Changing a minibinder against a fly Sm domain-containing protein

The starting design was a 74-residue minibinder that lay against its target, an Sm domain-containing protein from Brachycera, using two loops and a helix.

Target: MENDPILKPAPPAEALSECRENLRKWLGKPFRVVITDGRILQGIFNCTDKDANIVLTMSDEYLEEGQEARHLGSVMIPGKHIVSVHVDSSMLVNVI

Starting binder: SLREMIKLVFKDYEKPIKIKYKKSGEIEIEDENGEVYEAATPDENGAIKLKEDSEKSKKILKYFYFLKYLLLKN

In silico complex, binder last:
């Protein structure tokens, strides 16, 4: 069992570099994305752009928790539709 | 926040495509030349399914793969 990383204050001059590193670390990780109509899209993070449109691969769609998933494959989620994102099933990312 | 982090990372890259939401529920993509494509049927899931054997999907994916390349090169 690995220890949780200790959150450290970033040096003031490196905020951009830390943001890039976070995006790089997330490539290939499982994302769970809730969209504005309440559906859940879960897949492997492949890319994003400045409008927070997100491309997932091997994605599944759930209409509600506990429902059967529909396999969608590769999708682009419009950033406008994104309500929340979990990375690796346990880490909530603040979208707003 | 995620949106702010992403905007900071890509702030100097001009986006060659625009995503528009029509009243009918259709999602349109406008490319850098101003040509408009219907990216997906308005559908039950609010996401655009991408197929690599589709010319429309290839244009979308080419854009995102370039951004991924830029992210990895830094």
């Amino acid at each position: 069992m690995e220890n949780d990383p200790i959150l450290k204050p970033a040096p003031p001059a490196e905020a951009l570099s830390e943001c890039r590193e976070n995006l790089r670390k997330w490539l290939g990780k499982p994302f769970r994305v809730v969209i504005t109509d309440g559906r859940i899209l879960q897949g492997i993070f492949n890319c994003t752009d400045k409008d927070a449109n997100i491309v997932l691969t091997m994605s599944d769609e759930y209409l509600e928790e506990g429902q059967e998933a529909r396999h969608l494959g590769s999708v682009m989620i419009p950033g406008k539709h994104i309500v929340s994102v979990h990375v690796d099933s346990s880490m909530l990312v603040n979208v707003i | 926040s995620l949106r702010e982090m992403i905007k900071l990372v890509f702030k100097d890259y001009e986006k060659p495509i625009k995503i528009k939401y029509k009243k009918s529920g259709e999602i349109e993509i406008e490319d850098e030349n101003g040509e408009v494509y219907e990216a997906a049927t308005p559908d039950e899931n609010g996401a655009i399914k991408l197929k690599e054997d589709s010319e429309k999907s290839k244009k979308i994916l080419k854009y995102f793969y370039f951004l991924k390349y830029l992210l990895l090169k830094n």

The binder's N-terminal loop ran past target L23 and W26, its central loop paired with the target's strand at S74 and M76, and its helix reached from target D49 to L27. All structures and binding outcomes here were computed, and none was tested experimentally. Below, changed residues are always the binder's, and the partners they touch are the target's.

The first round tried L2->H and R3->H. L2 had rested against W26, V93 and V95, and R3 had hydrogen-bonded to the backbone of G79 and I82. The pair was predicted to impair binding severely, and the variant could not be placed reliably. Histidine probably lacked both leucine's greasiness and arginine's reach.

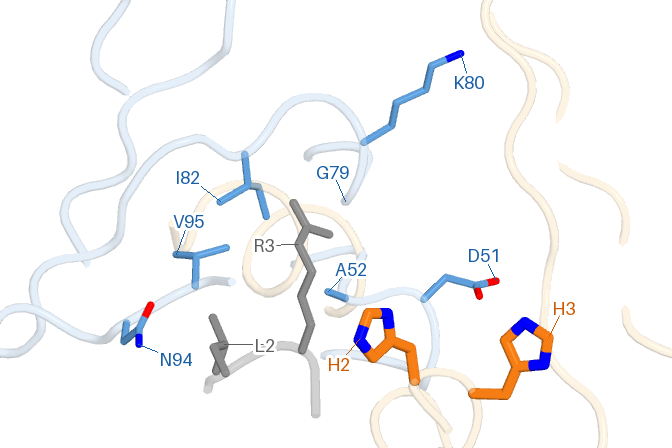
L2->H and R3->H overlaid on the earlier pose near target G79, I82 and V95, with old side chains gray, new ones orange and target residues blue. Only one of the repeated predictions is pictured each time, with dashes for its possible hydrogen bonds; the text goes by what most predictions agree on, which may be fewer bonds.

Next came L8->F, L50->R and L72->F. L8 had touched L16, L50 had lain against V55 and S74 through M76, and L72 had met L27. By the model, this variant was less likely to bind. Its placement was uncertain, but a charge in L50's hydrophobic site was a plausible cause.

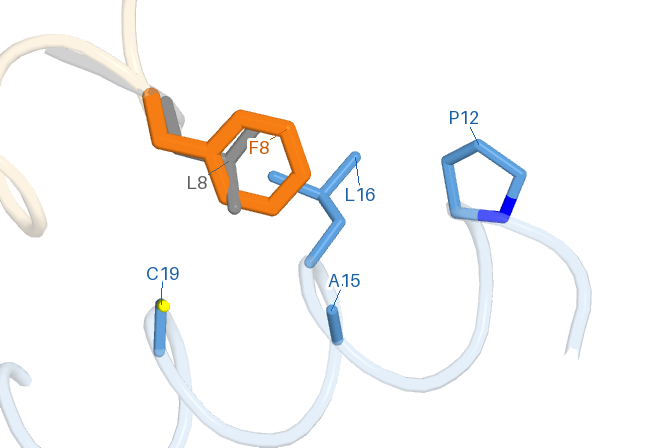
L8->F beside target P12, L16 and C19.

Y13->L and I19->A altered a loop residue whose backbone bonded to K50 and a strand residue touching M76. Predicted binding suffered, with no dependable pose. Smaller side chains may have left the binder less well supported.

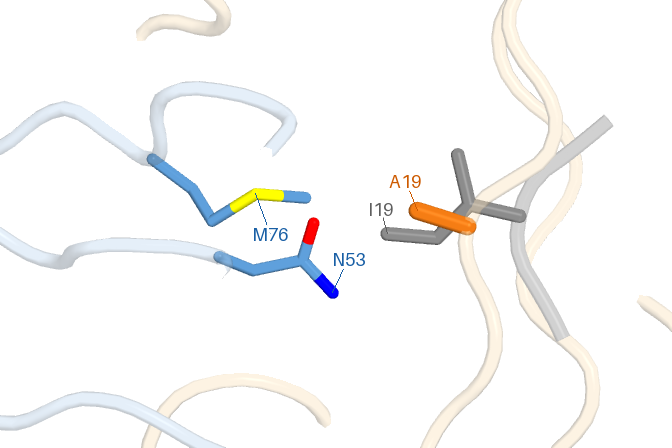
I19->A near target N53 and M76.

K49->W and K68->L replaced two lysines, the first against L72, the second touching L27 and hydrogen-bonding to N46. The model judged binding less likely and gave no firm arrangement. Tryptophan's bulk or the lost polar group could have been responsible.

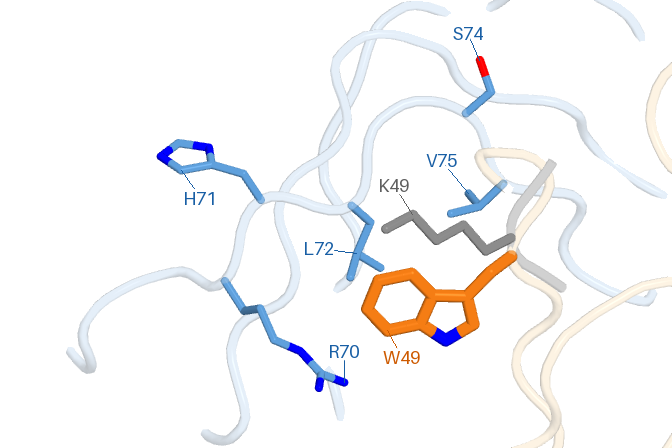
K49->W near target H71, L72 and S74.

In the helix, Y63->T and F64->Y changed a hydrogen-bond partner of D49 and a ring nestled among C47, T48, D49, N53, V55 and M76. A steep fall in predicted binding followed, and the pose was unresolved. Threonine was probably too short for D49, and the added hydroxyl may have crowded the neighboring pocket.

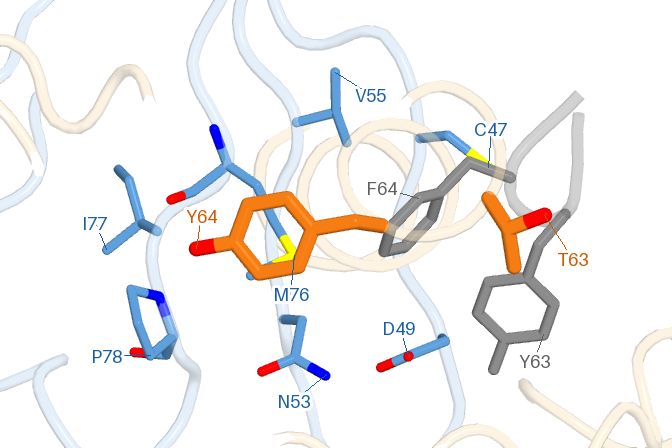
Y63->T and F64->Y on the earlier pose, near target D49, V55 and M76.

The sixth round combined E44->K, A47->I and L70->Y. E44 had grazed D37, R39 and R70, A47 had skimmed L41 and V75, and L70 had no lasting partner. These were predicted to improve binding, and the variant became the current lead. I47 fitted against I35, L41, V75 and I77, while K44 and Y70 held no contacts. Filling that hydrophobic hollow was the likeliest explanation, though it was not tested alone.

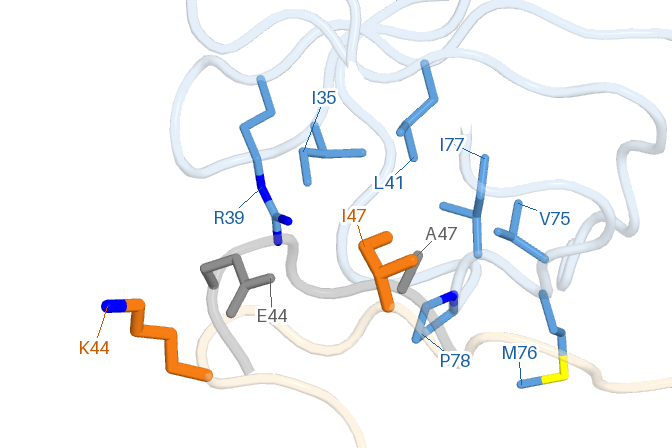
E44->K and A47->I near target I35, R39, L41, V75 and I77.

On that lead came I6->Y, K49->E and L50->D. I6 had sat among L23, T48, K50 and A52, K49 against L72, and L50 on the strand around V75. The result was far less likely to bind, by the model. No pose was trustworthy, but burying aspartate in a leucine's place was probably costly.

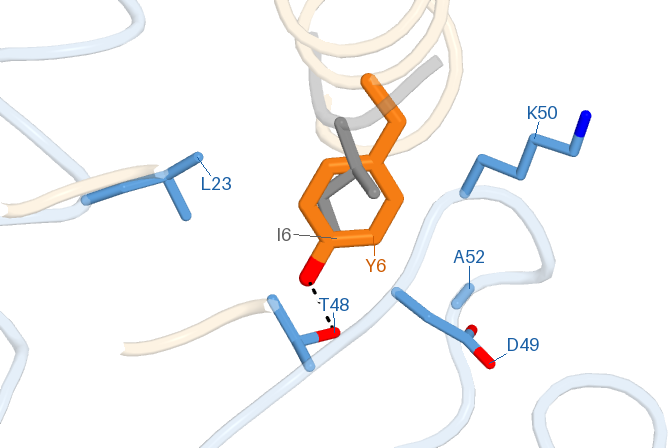
I6->Y among target L23, T48, K50 and A52.

L8->V and I19->L were conservative changes, at one residue touching P11 and L16 and another brushing D49, N53 and M76. The model rated binding more likely, and both were kept. V8 met L16 and C19, and L19 remained peripheral. Such modest differences did not explain the gain.

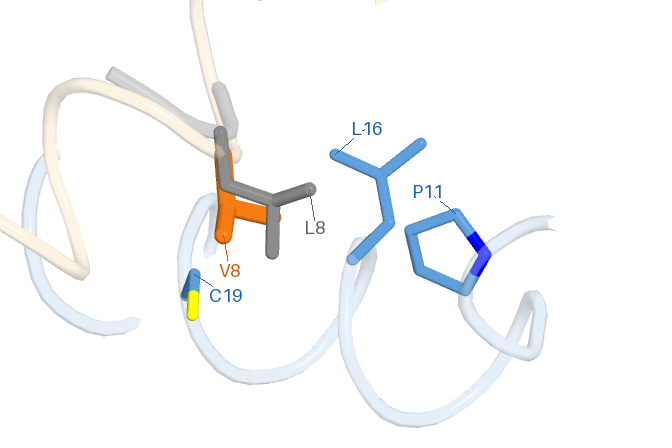
L8->V near target P11, L16 and C19.

Y21->I and K49->I followed. Y21 had hydrogen-bonded to N53 and leaned on P78, and K49 still touched L72. Predicted binding improved, making this the current lead. I21 retained P78, and I49 only skimmed L72, S74 and V75. The hydrogen bond seemed dispensable, and beta-branching at 49 may have favored the extended backbone that paired with the target.

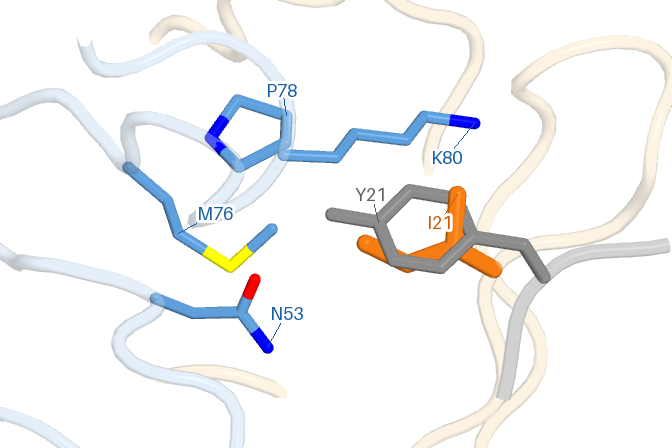
Y21->I near target N53 and P78.

Round ten made L2->M, Y63->L and F64->Q. L2 still lay against W26, V93 and V95, Y63 bonded to D49, and F64 occupied its pocket by V55 and M76. Binding became much less likely in the model. M2 added contacts with I54 and V85, but L63 lost its hold and Q64 merely grazed N46. Losing the aromatic pair probably outweighed any benefit from methionine.

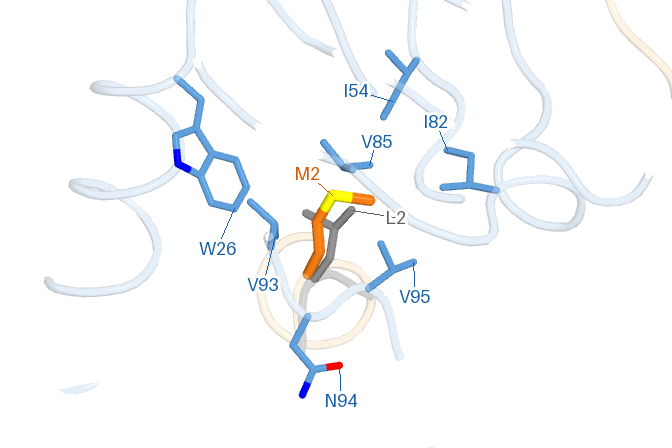
L2->M among target W26, I54, V85 and V95.

M5->P and K15->P put prolines where methionine had touched C19, L23 and W26 and where lysine no longer had a stable partner. The changes were predicted to improve binding and were carried forward. The pose shifted: binder S1 and L2 gave up contacts with the target's tail, P5 met H86, and binder I6 reached W26 and F31 while pairing with the backbone of V85. P15 stayed free of the target. Restricting the loop's backbone may have favored this arrangement.

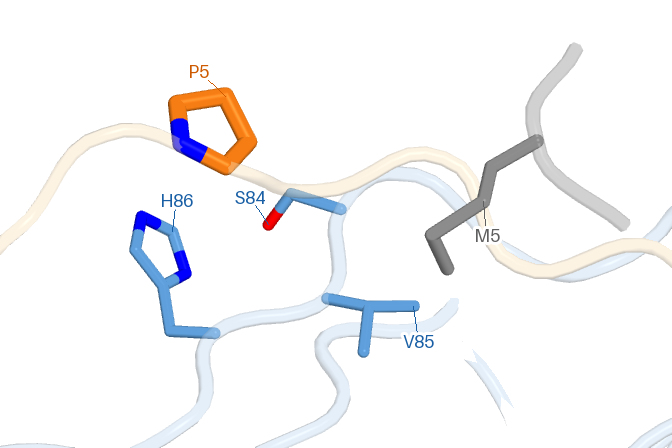
M5->P near target V85 and H86, with the old binder laid onto the new pose.

L67->D and L72->D replaced helix leucines lying against D49 and L27, respectively. Predicted binding dropped sharply, leaving no credible pose. One carboxylate would have faced another acid, and the other a hydrophobic side chain.

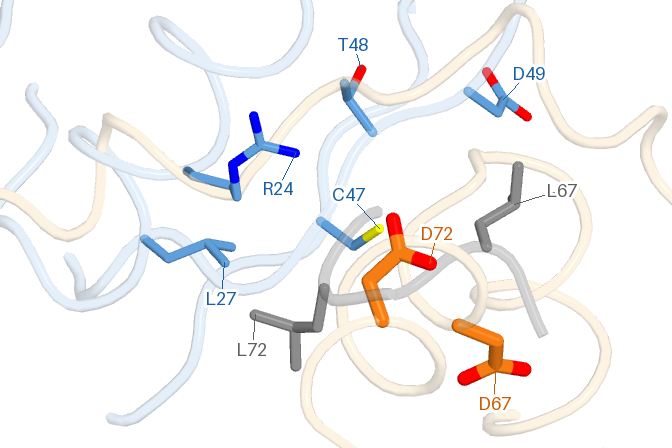
L67->D and L72->D on the earlier pose, near target L27 and D49.

The next round tried K7->L, N45->Y and F64->V. K7 had brushed W26, N45 had hydrogen-bonded to D37 and through its backbone to H81, and F64 had filled its pocket. The model found the variant far less likely to bind and could not settle its position. Valine probably underfilled the pocket, and tyrosine may have disrupted the bond to D37.

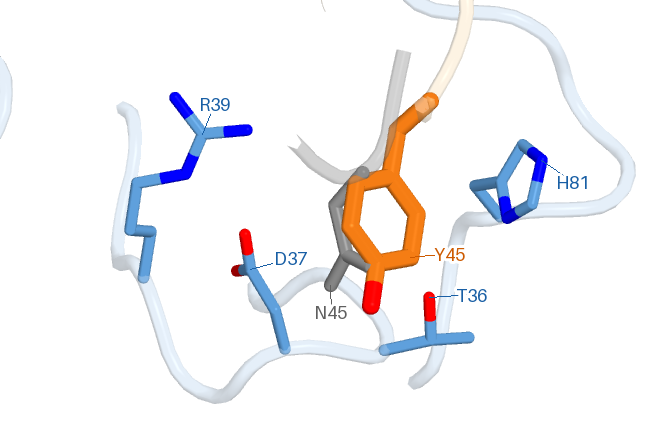
N45->Y beside target D37, R39 and H81.

P5->E and L19->S altered the proline against H86 and a leucine lightly touching N53 and M76. This was predicted to impair binding. E5 touched C19 and hydrogen-bonded to N22, S19 had no regular partner, and binder I6 lost W26, F31 and V85 as the pose shifted. The loop's rearrangement or the smaller, polar residue at 19 could have been the cause.

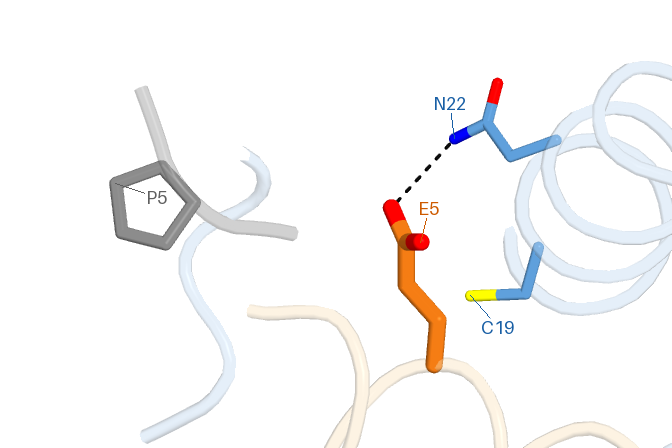
P5->E near target C19 and N22, with the old binder laid onto the new pose.

I47->T and L71->R changed the isoleucine in the I35 hollow and a leucine set among R20, L23, R24 and L27. By the model, binding was much less likely. The pose was indeterminate, but threonine would have filled the hollow poorly, and arginine would have faced two like charges.

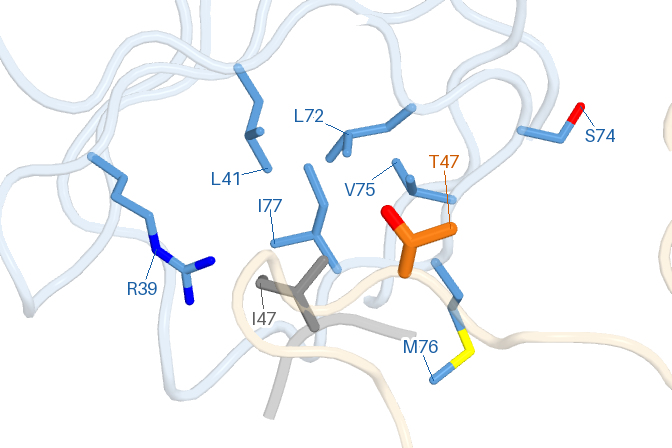
I47->T on the earlier pose, near target L41, V75 and I77.

E14->Y and I48->V involved a glutamate against K50 and an isoleucine touching M76 and P78. Predicted binding was essentially unchanged, so the current lead stood. Y14 still met K50, and V48 lost P78 but kept M76, including the backbone bond, which probably mattered more.

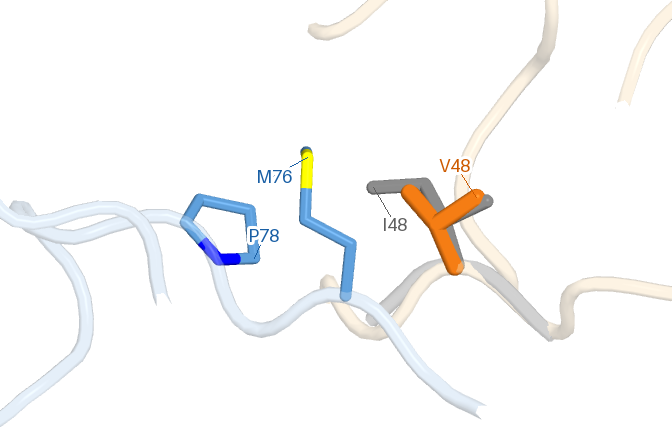
I48->V beside target M76 and P78.

Then came V8->K and K11->E. Since the proline round, V8 had sat among W26, F31, F45, T48, I54 and V85, while K11 only grazed K50. The variant was about as likely to bind, by the model, and was not kept. K8 just brushed L16, E11 had no persistent partner, and binder I6 lost its V85 pairing. Binder L2 and R3 regained their early contacts, so an alternative loop arrangement apparently compensated.

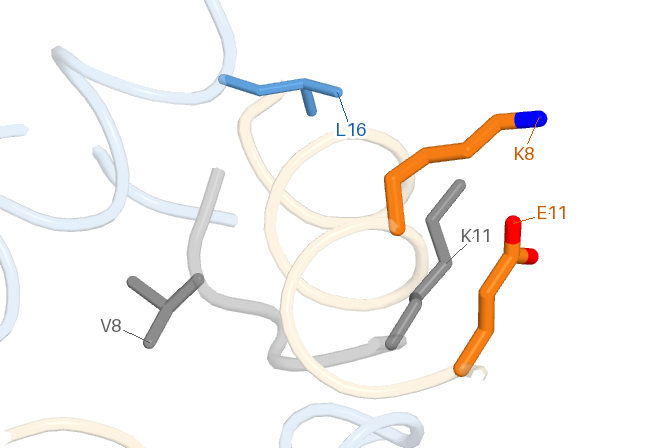
V8->K and K11->E with target L16, the old binder laid onto the new pose.

N45->K, G46->F and Y63->K replaced the hydrogen-bond partners of D37 and D49 and a glycine close to P78 and H81. They were predicted to impair binding greatly, and no reliable pose emerged. Lysines near those acids were apparently not enough, and phenylalanine may not have fitted the glycine's space.

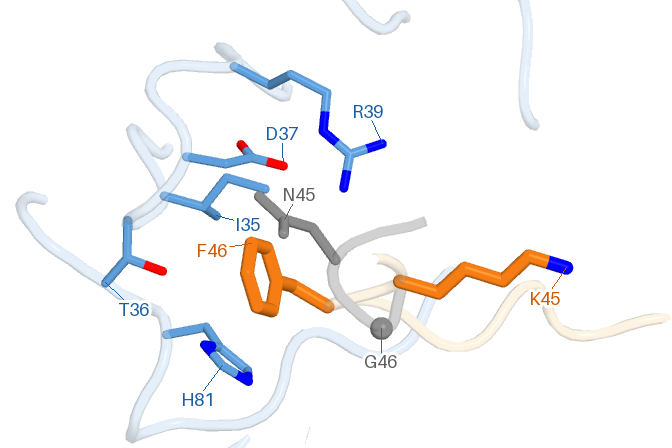
N45->K and G46->F near target D37, R39 and H81.

Round nineteen tried F10->K, E14->R and L50->I. F10 had lain among R20, L23, T48 and D49, with backbone bonds to D49 and K50. E14 had touched K50, and L50 had spanned V55 and S74 through M76. Predicted binding fell heavily. The pose shifted, K10 and R14 found no lasting partners, and I50 kept S74 and V75 but lost V55 and M76. Repulsion from R20 and K50 and poorer hydrophobic fit probably contributed.

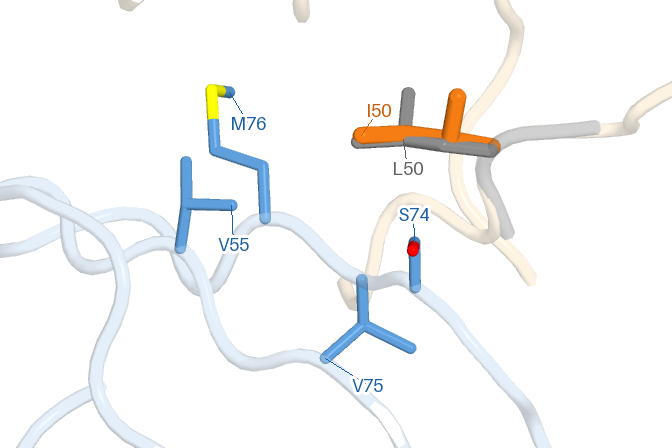
L50->I near target V55, S74, V75 and M76.

The best design was therefore the lead from round eleven, which carried M5->P, L8->V, K15->P, I19->L, Y21->I, E44->K, A47->I, K49->I and L70->Y. By the model, it was far more likely to bind than the start, with a confidently predicted interface.

Final binder: SLREPIKVVFKDYEPPIKLKIKKSGEIEIEDENGEVYEAATPDKNGIIILKEDSEKSKKILKYFYFLKYYLLKN

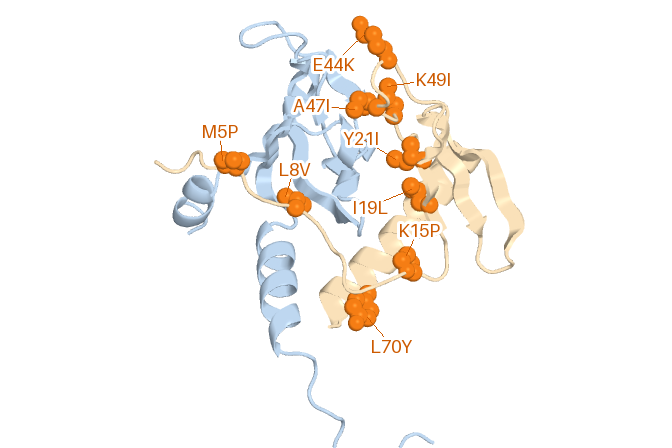
The final complex, with the target pale blue, the binder pale orange and side chains that differ from the start as orange spheres.

For this target, the predictions favored hydrophobic side chains supported by backbone pairing, although changes came in groups and individual roles remain inferred. The binder's central loop did best with I47 in the hollow of target I35, L41, V75 and I77, with L50 against target V55, and with backbone bonds from 48 and 50 to target M76 and S74. In the helix, the predictions favored F64 in its pocket, Y63 bonded to target D49, and leucines at 67, 71 and 72. Binder N45 suited target D37, and binder F10 suited the patch around target L23. The N-terminal loop was more adaptable, with P5, I6 and V8 giving one good arrangement along target W26 and V85. The changes to avoid were charges at 10, 50, 67, 71 or 72, bulk at 46, and replacement of the aromatic pair at 63 and 64.